# Side-chain substitutions in a minibinder against a phage protein

The target was a phage protein, or possibly one domain of it. Its site combined an exposed β-strand, the partly hydrophobic face of a neighboring helix, and an acidic stretch near the C terminus.

Target sequence: MTLDEFKKSGLELEHDCIVIDDDNQTNIIKFWFEAVSTRDTNELIKVYVATDWAVEFSFNVMVDDTPETLIHMAESCIKDAYNDENV

Starting binder, 94 residues: MKYLKFIYFIVKKALKKLVKSKIPEKARYTFQANYEGKPHTFLVDVFYEEDPDRGVILRYIVYDLSDPSIPPQDFGFRMSKERFRRRVRRILRR

Modelled complex:
């Protein structure tokens, strides 16, 4: 994914990660992406994932990564963090 | 998608080793795993930091020694100290 594709993808908008806890309650964790890029190229190096749940992630972006791939990765990281803290 | 998910699986294995080693500020681990039916060897550098204002900061640099055409993968995580302690307790119970 290029920097131009990232800017058009809607990834910088809020997304909902839906997590169902052990009590069958729906919990929603909001997340969004921020890009790290070079000024001289249309190259996207990595993304940061911010959340409304006081957890943040970052990872590299490859040229063949899609917005769906990044969203799925962010959701996986959020769900893992949620499950580790869920009581 | 498949490769990024697999690297995240390696990152999770590195976290388990870090915790069981009593959380040194830096560590280096090697993992062998099959990706798409081929054996891959991964080298993972792990950096642990506690910051009074930002909480716990974890950074993983994953090198795929079996495919040098792939640049090192940099994963970062930030969480509160309280959240990290809960994660540590869960890992130690396994």
């Amino acid at each position: 994914m290029t920097l131009d594709e990232f800017k058009k993808s809607g990834l910088e908008l809020e997304h909902d990660c839906i997590v169902i806890d052990d009590d069958n309650q729906t919990n929603i964790i909001k997340f969004w992406f921020e890009a790290v890029s070079t000024r001289d190229t249309n190259e996207l190096i990595k993304v940061y994932v911010a959340t409304d749940w006081a957890v943040e992630f970052s990872f590299n972006v490859m040229v063949d990564d899609t917005p769906e791939t990044l969203i799925h990765m962010a959701e996986s990281c959020i769900k893992d963090a949620y499950n580790d803290e869920n009581v | 998608m498949k490769y990024l998910k697999f690297i995240y699986f390696i990152v999770k294995k590195a976290l388990k080793k870090l915790v069981k080693s009593k959380i040194p500020e830096k560590a280096r681990y090697t993992f062998q795993a099959n990706y798409e039916g081929k054996p891959h060897t991964f080298l993972v550098d792990v950096f642990y930091e506690e910051d009074p204002d930002r909480g716990v900061i974890l950074r993983y640099i994953v090198y795929d020694l079996s495919d040098p055409s792939i640049p090192p993968q940099d994963f970062g995580f930030r969480m509160s100290k309280e959240r990290f302690r809960r994660r540590v307790r869960r890992i130690l119970r396994r």

All structures were computed, so every effect on binding described here is a prediction rather than a measurement.

Initially, binder strand 4 paired with target Glu56, Ser58 and Asn60. Binder helix 1 lay against target Met73, Cys77 and Asp80, while arginines of helix 2 met target Asp84 and Glu85. Each mutant was made from, and compared with, the working design, meaning the best so far. Residues belong to the binder unless marked as the target's.

## 1. Leu15→Tyr and Phe77→Leu

This mutant ranked better and became the working design. On strand 4, the smaller Leu77 kept target Phe57 but released target Cys77, while nearby Phe75 gained target Met73. Neither residue at position 15 made a lasting contact. Hydrophobic repacking may have helped, although neither substitution was tested alone.

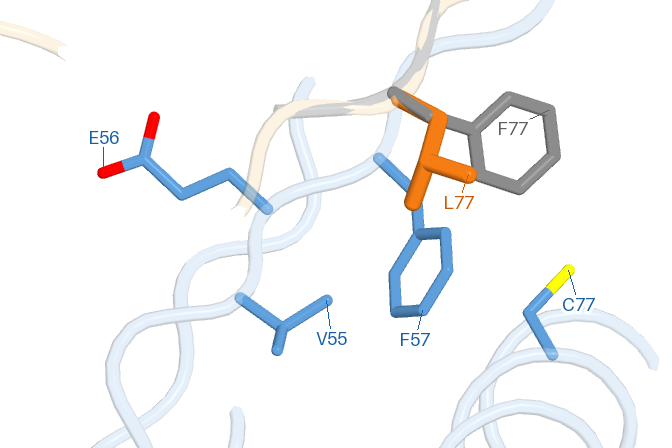
Phe77→Leu near target Phe57 and Cys77, with the old side chain gray, the new one orange and target residues blue. Each close-up shows one of several predicted models, with close polar atoms joined by dashes; only those that persist from model to model count as bonds in the text.

## 2. Phe75→Met and Arg86→His

The pair ranked far worse, and no reliable complex emerged. Phe75 had rested on target Phe59, Met73 and Cys77, whereas Arg86 had no stable partner. Flexible methionine may have replaced the ring poorly.

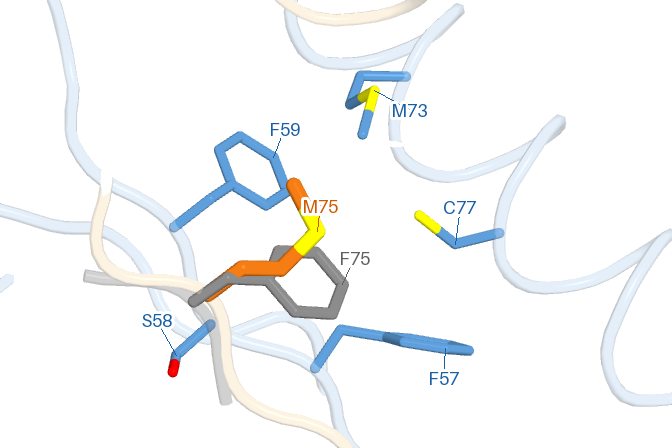
Phe75→Met near target Phe59, Met73 and Cys77.

## 3. Arg78→Tyr, Arg86→Ala and Arg90→Ser

These substitutions ranked far worse, leaving the binder's placement uncertain. Arg78 had formed a salt bridge with target Glu56, and Arg90 had touched target Asp84. Removing three arginines plausibly reduced the predicted attraction to this acidic surface.

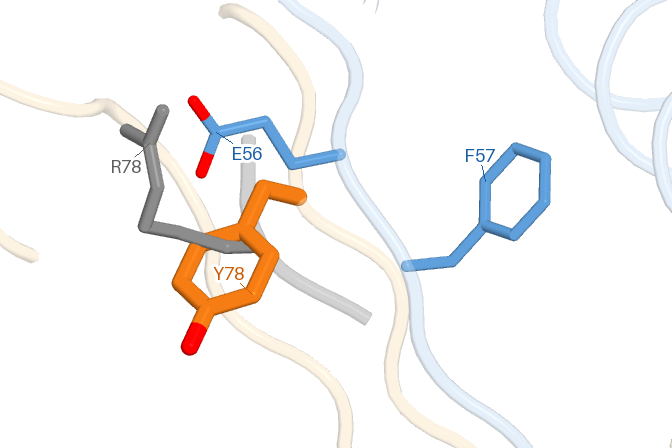
Arg78→Tyr beside target Glu56 and Phe57.

## 4. Leu4→Met, Gln73→Arg and Arg78→Lys

This combination ranked far worse. On helix 1, Met4 retained target Met73 but lost target Phe59. Lys78 preserved arginine's contacts, and Arg73 gained a salt bridge to target Asp65 while Asp74 lost its own to target Lys46. The additions apparently did not offset the losses.

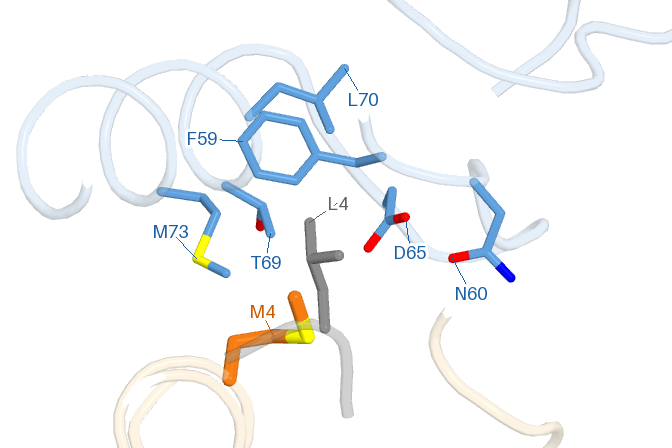
Leu4→Met near target Phe59 and Met73.

## 5. Leu4→Tyr and Lys12→Asn

The mutant ranked far worse and could not be placed reliably. Tyrosine may have been too bulky for leucine's spot against target Phe59 and Met73, and neutral asparagine could not reproduce lysine's salt bridge to target Asp80.

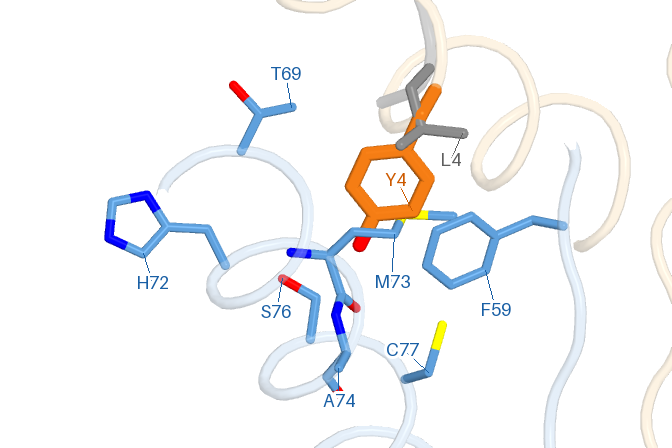
Leu4→Tyr, overlaid on the earlier pose, near target Phe59 and Met73.

## 6. Phe75→Ser and Arg83→Phe

Together these ranked far worse, with no dependable binding mode. Small, polar serine was unlikely to cover target Phe59, Met73 and Cys77 as Phe75 had. Replacing Arg83, which had touched target Trp53, may also have mattered.

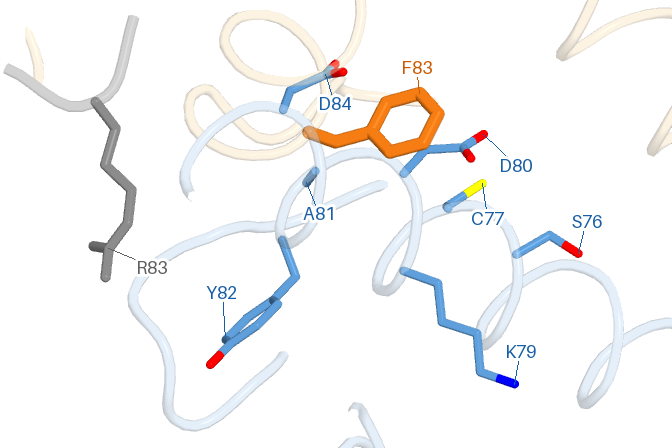
Arg83→Phe, overlaid on the earlier pose, near target Asp80, Ala81 and Asp84.

## 7. Leu4→Asp and Leu77→Arg

This pair ranked far worse and yielded no trustworthy complex. Leu4 had contacted target Phe59 and Met73, and Leu77 target Phe57. Burying charges against those nonpolar side chains was probably costly.

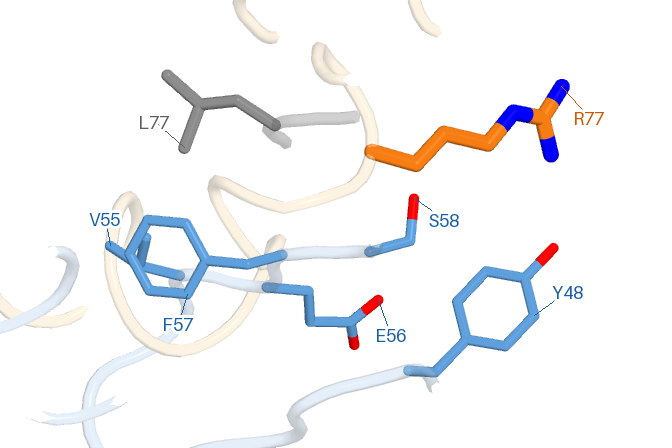
Leu77→Arg, overlaid on the earlier pose, near target Val55 and Phe57.

## 8. Phe75→Tyr and Arg83→Glu

The mutant ranked better, and both substitutions were carried forward. Tyr75 left target Phe59 but kept its ring on target Met73 and Cys77. It hydrogen-bonded to target Asn86, as Tyr8 now did too. On helix 2, position 83 exchanged target Trp53 for target Ala54. A ring with a polar tip may have suited the edge of the hydrophobic patch, though its contribution was not isolated.

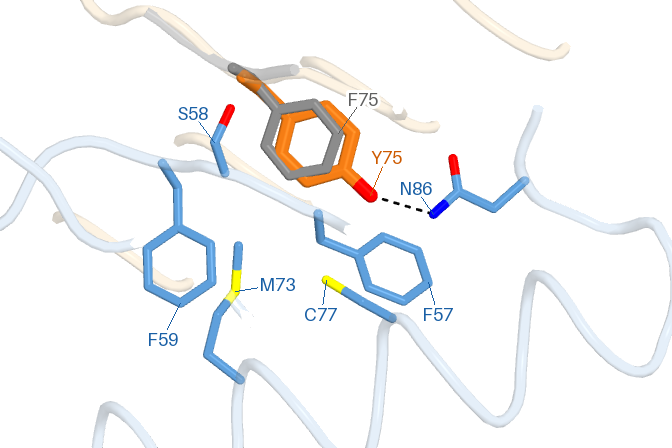
Phe75→Tyr among target Met73, Cys77 and Asn86.

## 9. Tyr3→Phe and Glu83→Ile

These changes ranked worse. Phe3 engaged target Met62 more fully, and Ile83 touched target Trp53 as well as Ala54. However, the binder shifted, losing hydrogen bonds from Tyr8 to target Asn86 and from Tyr15 to the target Asp84 backbone, which perhaps outweighed the added packing.

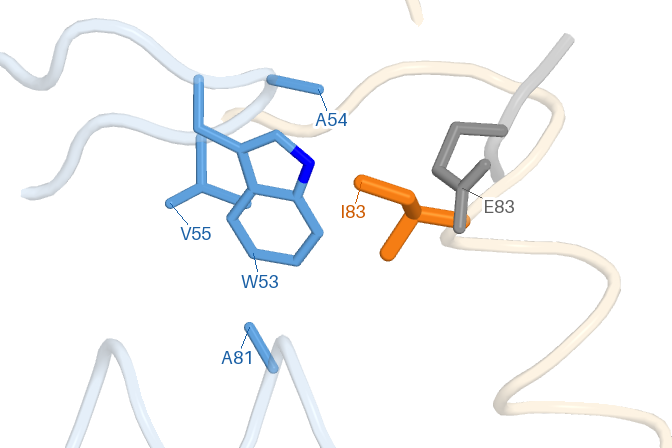
Glu83→Ile near target Trp53 and Ala54, with the old binder overlaid on the new pose.

## 10. Tyr3→Lys and Leu77→Phe

The resulting mutant ranked worse. Lys3 leaned on target Met62. Leu77 had by now reached target Val55, Phe57, Asn86 and Val87, of which the restored phenylalanine kept only Phe57 and Val87. As in mutant 1, leucine seemed the better fit, although both comparisons included another substitution.

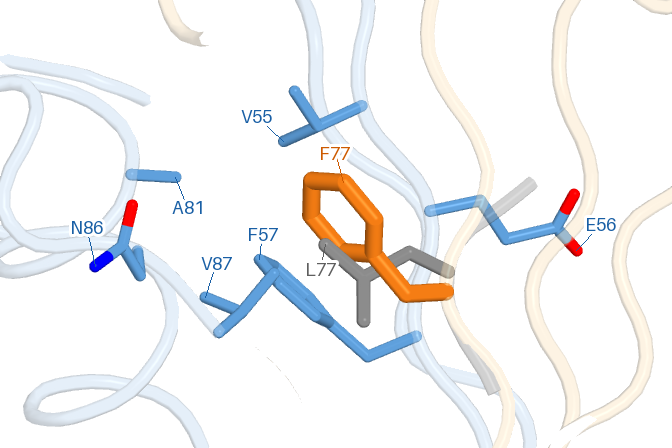
Leu77→Phe among target Val55, Phe57, Asn86 and Val87.

## 11. Tyr8→Phe and Leu58→Ile

This mutant ranked far worse. Phe8 still lay against the target helix but lacked the hydroxyl that had bonded to target Asp80 and Asn86. On strand 3, Ile58 lost leucine's contact with target Val87. Either loss could have contributed.

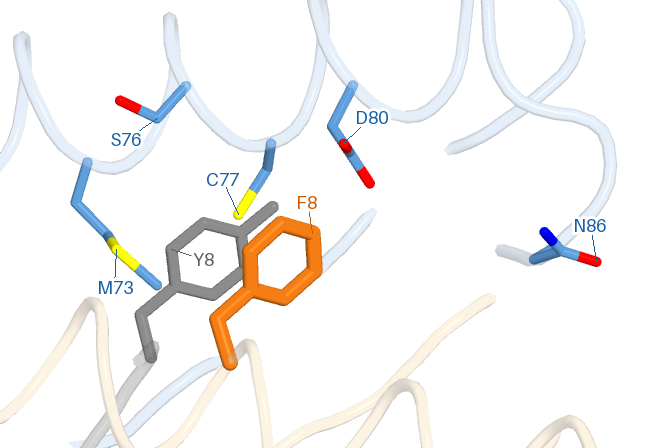
Tyr8→Phe near target Met73, Asp80 and Asn86.

## 12. Tyr15→Ile and Tyr60→Phe

The ranking was essentially unchanged, and neither substitution was kept. Tyr15 had spanned target Asp84 through Val87, whereas Ile15 reached only target Asn86. Phe60 lost a marginal contact with target Val87. New interactions, including a backbone hydrogen bond between Ser80 and target Ala54, may have compensated.

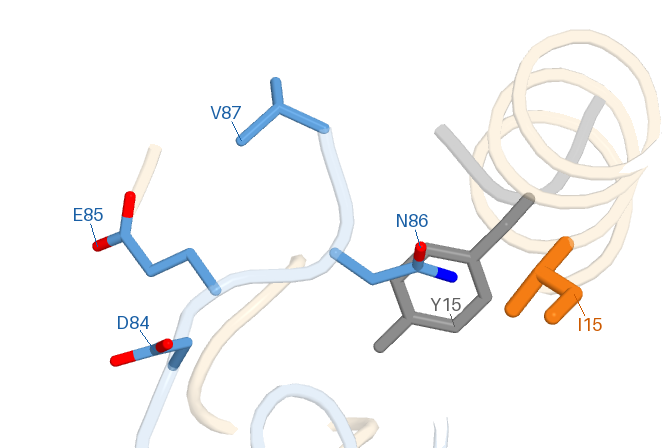
Tyr15→Ile beside target Asp84, Glu85, Asn86 and Val87.

## 13. Arg54→Tyr and Tyr75→Met

The pair ranked far worse, without a well-defined complex. Arg54 had made no persistent target contact, while Tyr75 had engaged target Met73, Cys77 and Asn86. Alongside mutants 2 and 6, this suggested a need for an aromatic ring at position 75.

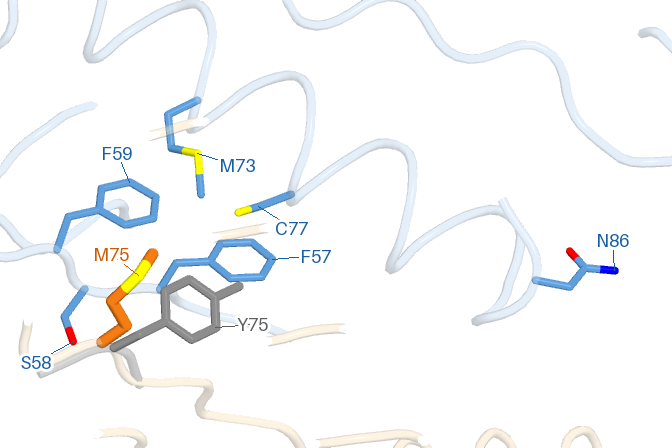
Tyr75→Met near target Met73, Cys77 and Asn86.

## 14. Tyr3→Glu, Leu4→Asp and Arg87→Phe

This set ranked far worse, and its docking was uncertain. Tyr3 had only grazed the target, but Leu4 had covered target Phe59 and Met73, and Arg87 had paired with target Asp84 and bonded to the backbone nearby. Adding acids while removing arginine probably also increased charge repulsion.

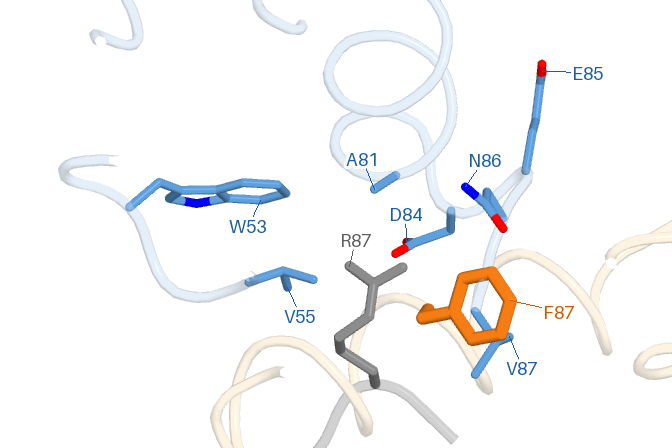
Arg87→Phe, overlaid on the earlier pose, near target Ala81, Asp84 and Asn86.

## 15. Lys5→Tyr and Tyr15→Pro

With these substitutions, the binder ranked worse. Tyr5 extended lysine's contact with target His72 to target Thr69 and Met73 and added hydrogen bonds. Pro15, however, lost tyrosine's contacts with the target's tail. Lacking a backbone amide hydrogen, proline may also have disturbed helix 1.

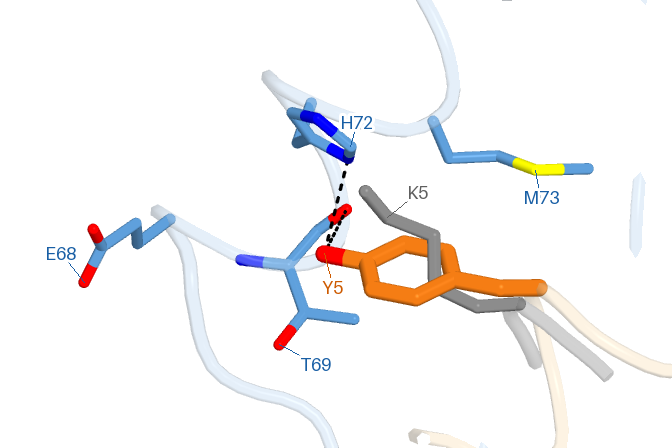
Lys5→Tyr near target Thr69, His72 and Met73.

## 16. Tyr8→Phe and Gly76→Val

The mutant ranked far worse. Val76 preserved glycine's backbone pairing with target Ser58, whereas Phe8 again gave up hydrogen bonds to target Asp80 and Asn86. The parallel with mutant 11 implicated the Tyr8 hydroxyl, without excluding a cost from valine.

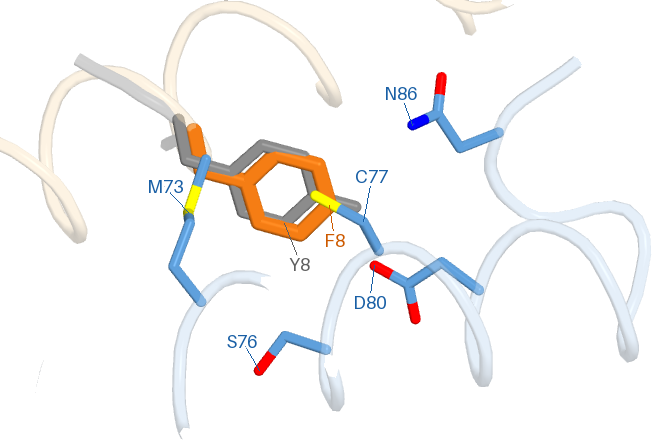
Tyr8→Phe beside target Ser76, Cys77, Asp80 and Asn86.

## 17. Lys2→Asn and Leu77→Asp

These changes ranked far worse and left no credible binding arrangement. Lys2 had touched target Thr69. Aspartate put a charge where Leu77 had met target Val55, Phe57 and Val87, a likely mismatch resembling that of arginine in mutant 7.

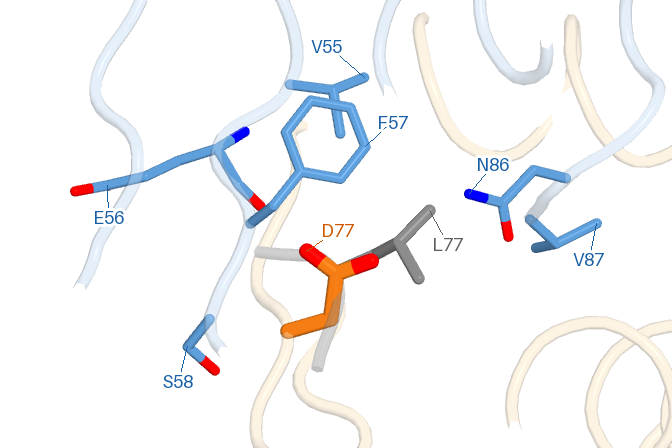
Leu77→Asp near target Val55, Phe57 and Val87.

## 18. Lys5→Tyr, Phe47→Glu and Arg78→His

This combination ranked better and became the working design. His78 gave up arginine's salt bridge to target Glu56 but kept the backbone pairing, added contacts with target Tyr48 and Phe57, and hydrogen-bonded to target Ser58. Tyr5 spread across target Thr69, His72 and Met73, while position 47 remained without a stable partner. Broader coverage by the two rings plausibly helped, but their effects could not be separated.

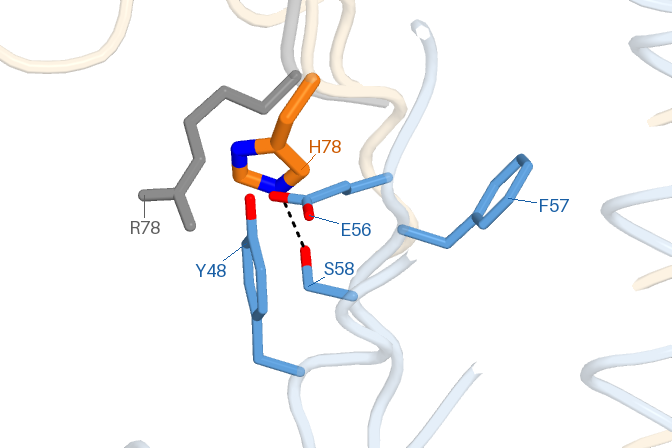
Arg78→His among target Tyr48, Glu56, Phe57 and Ser58.

## 19. Gln73→Ser, His78→Gln and Arg94→Asn

The mutant ranked far worse. Gln78 retained only the backbone pairing with target Glu56, Asn94 lost arginine's hold on target Asp84, and position 73 stayed peripheral. Reduced contact along both the target's strand and its tail probably contributed.

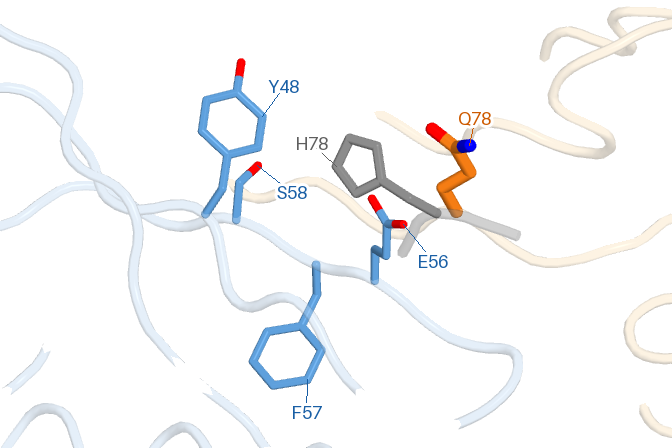
His78→Gln near target Tyr48, Glu56 and Ser58.

## The resulting design

Mutant 18 was the best overall and ranked far better than the start, with a confidently predicted interface. It carried Lys5→Tyr, Leu15→Tyr, Phe47→Glu, Phe75→Tyr, Phe77→Leu, Arg78→His and Arg83→Glu.

Final sequence: MKYLYFIYFIVKKAYKKLVKSKIPEKARYTFQANYEGKPHTFLVDVEYEEDPDRGVILRYIVYDLSDPSIPPQDYGLHMSKEEFRRRVRRILRR

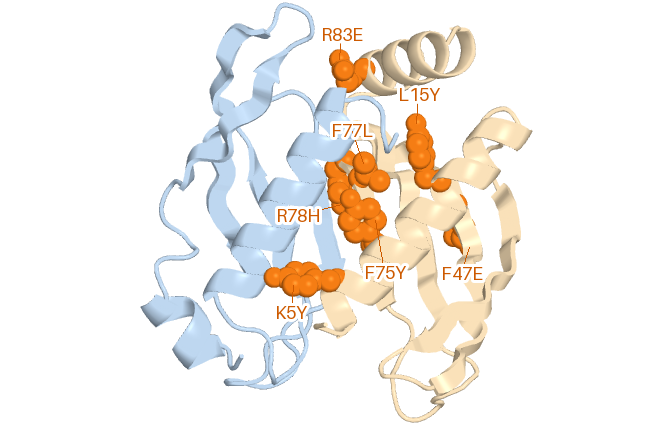
The final complex, with the target pale blue, the binder pale orange and side chains differing from the start shown as orange spheres.

## What the predictions favored

Because substitutions were always combined, preferences at single positions remain inferences. The predictions favored a binder strand paired with target Glu56, Ser58 and Asn60. It carried an aromatic ring at 75 against target Met73 and Cys77, leucine at 77 against target Val55 and Phe57, and histidine at 78 near target Tyr48.

On helix 1, they favored leucine at 4 over target Phe59 and Met73, with Tyr8 and Lys12 bonding to target Asp80. Tyr5 broadened the interface, and position 15 appeared to accept tyrosine or isoleucine. On and just beyond helix 2, Arg87, Arg90 and Arg94 complemented the acidic tail around target Asp84.

The changes to avoid were charges at 4 or 77, loss of the ring at 75 or the hydroxyl at 8, proline at 15, and removal of basic residues facing the tail. Extra contacts in one place did not reliably make up for those lost in another.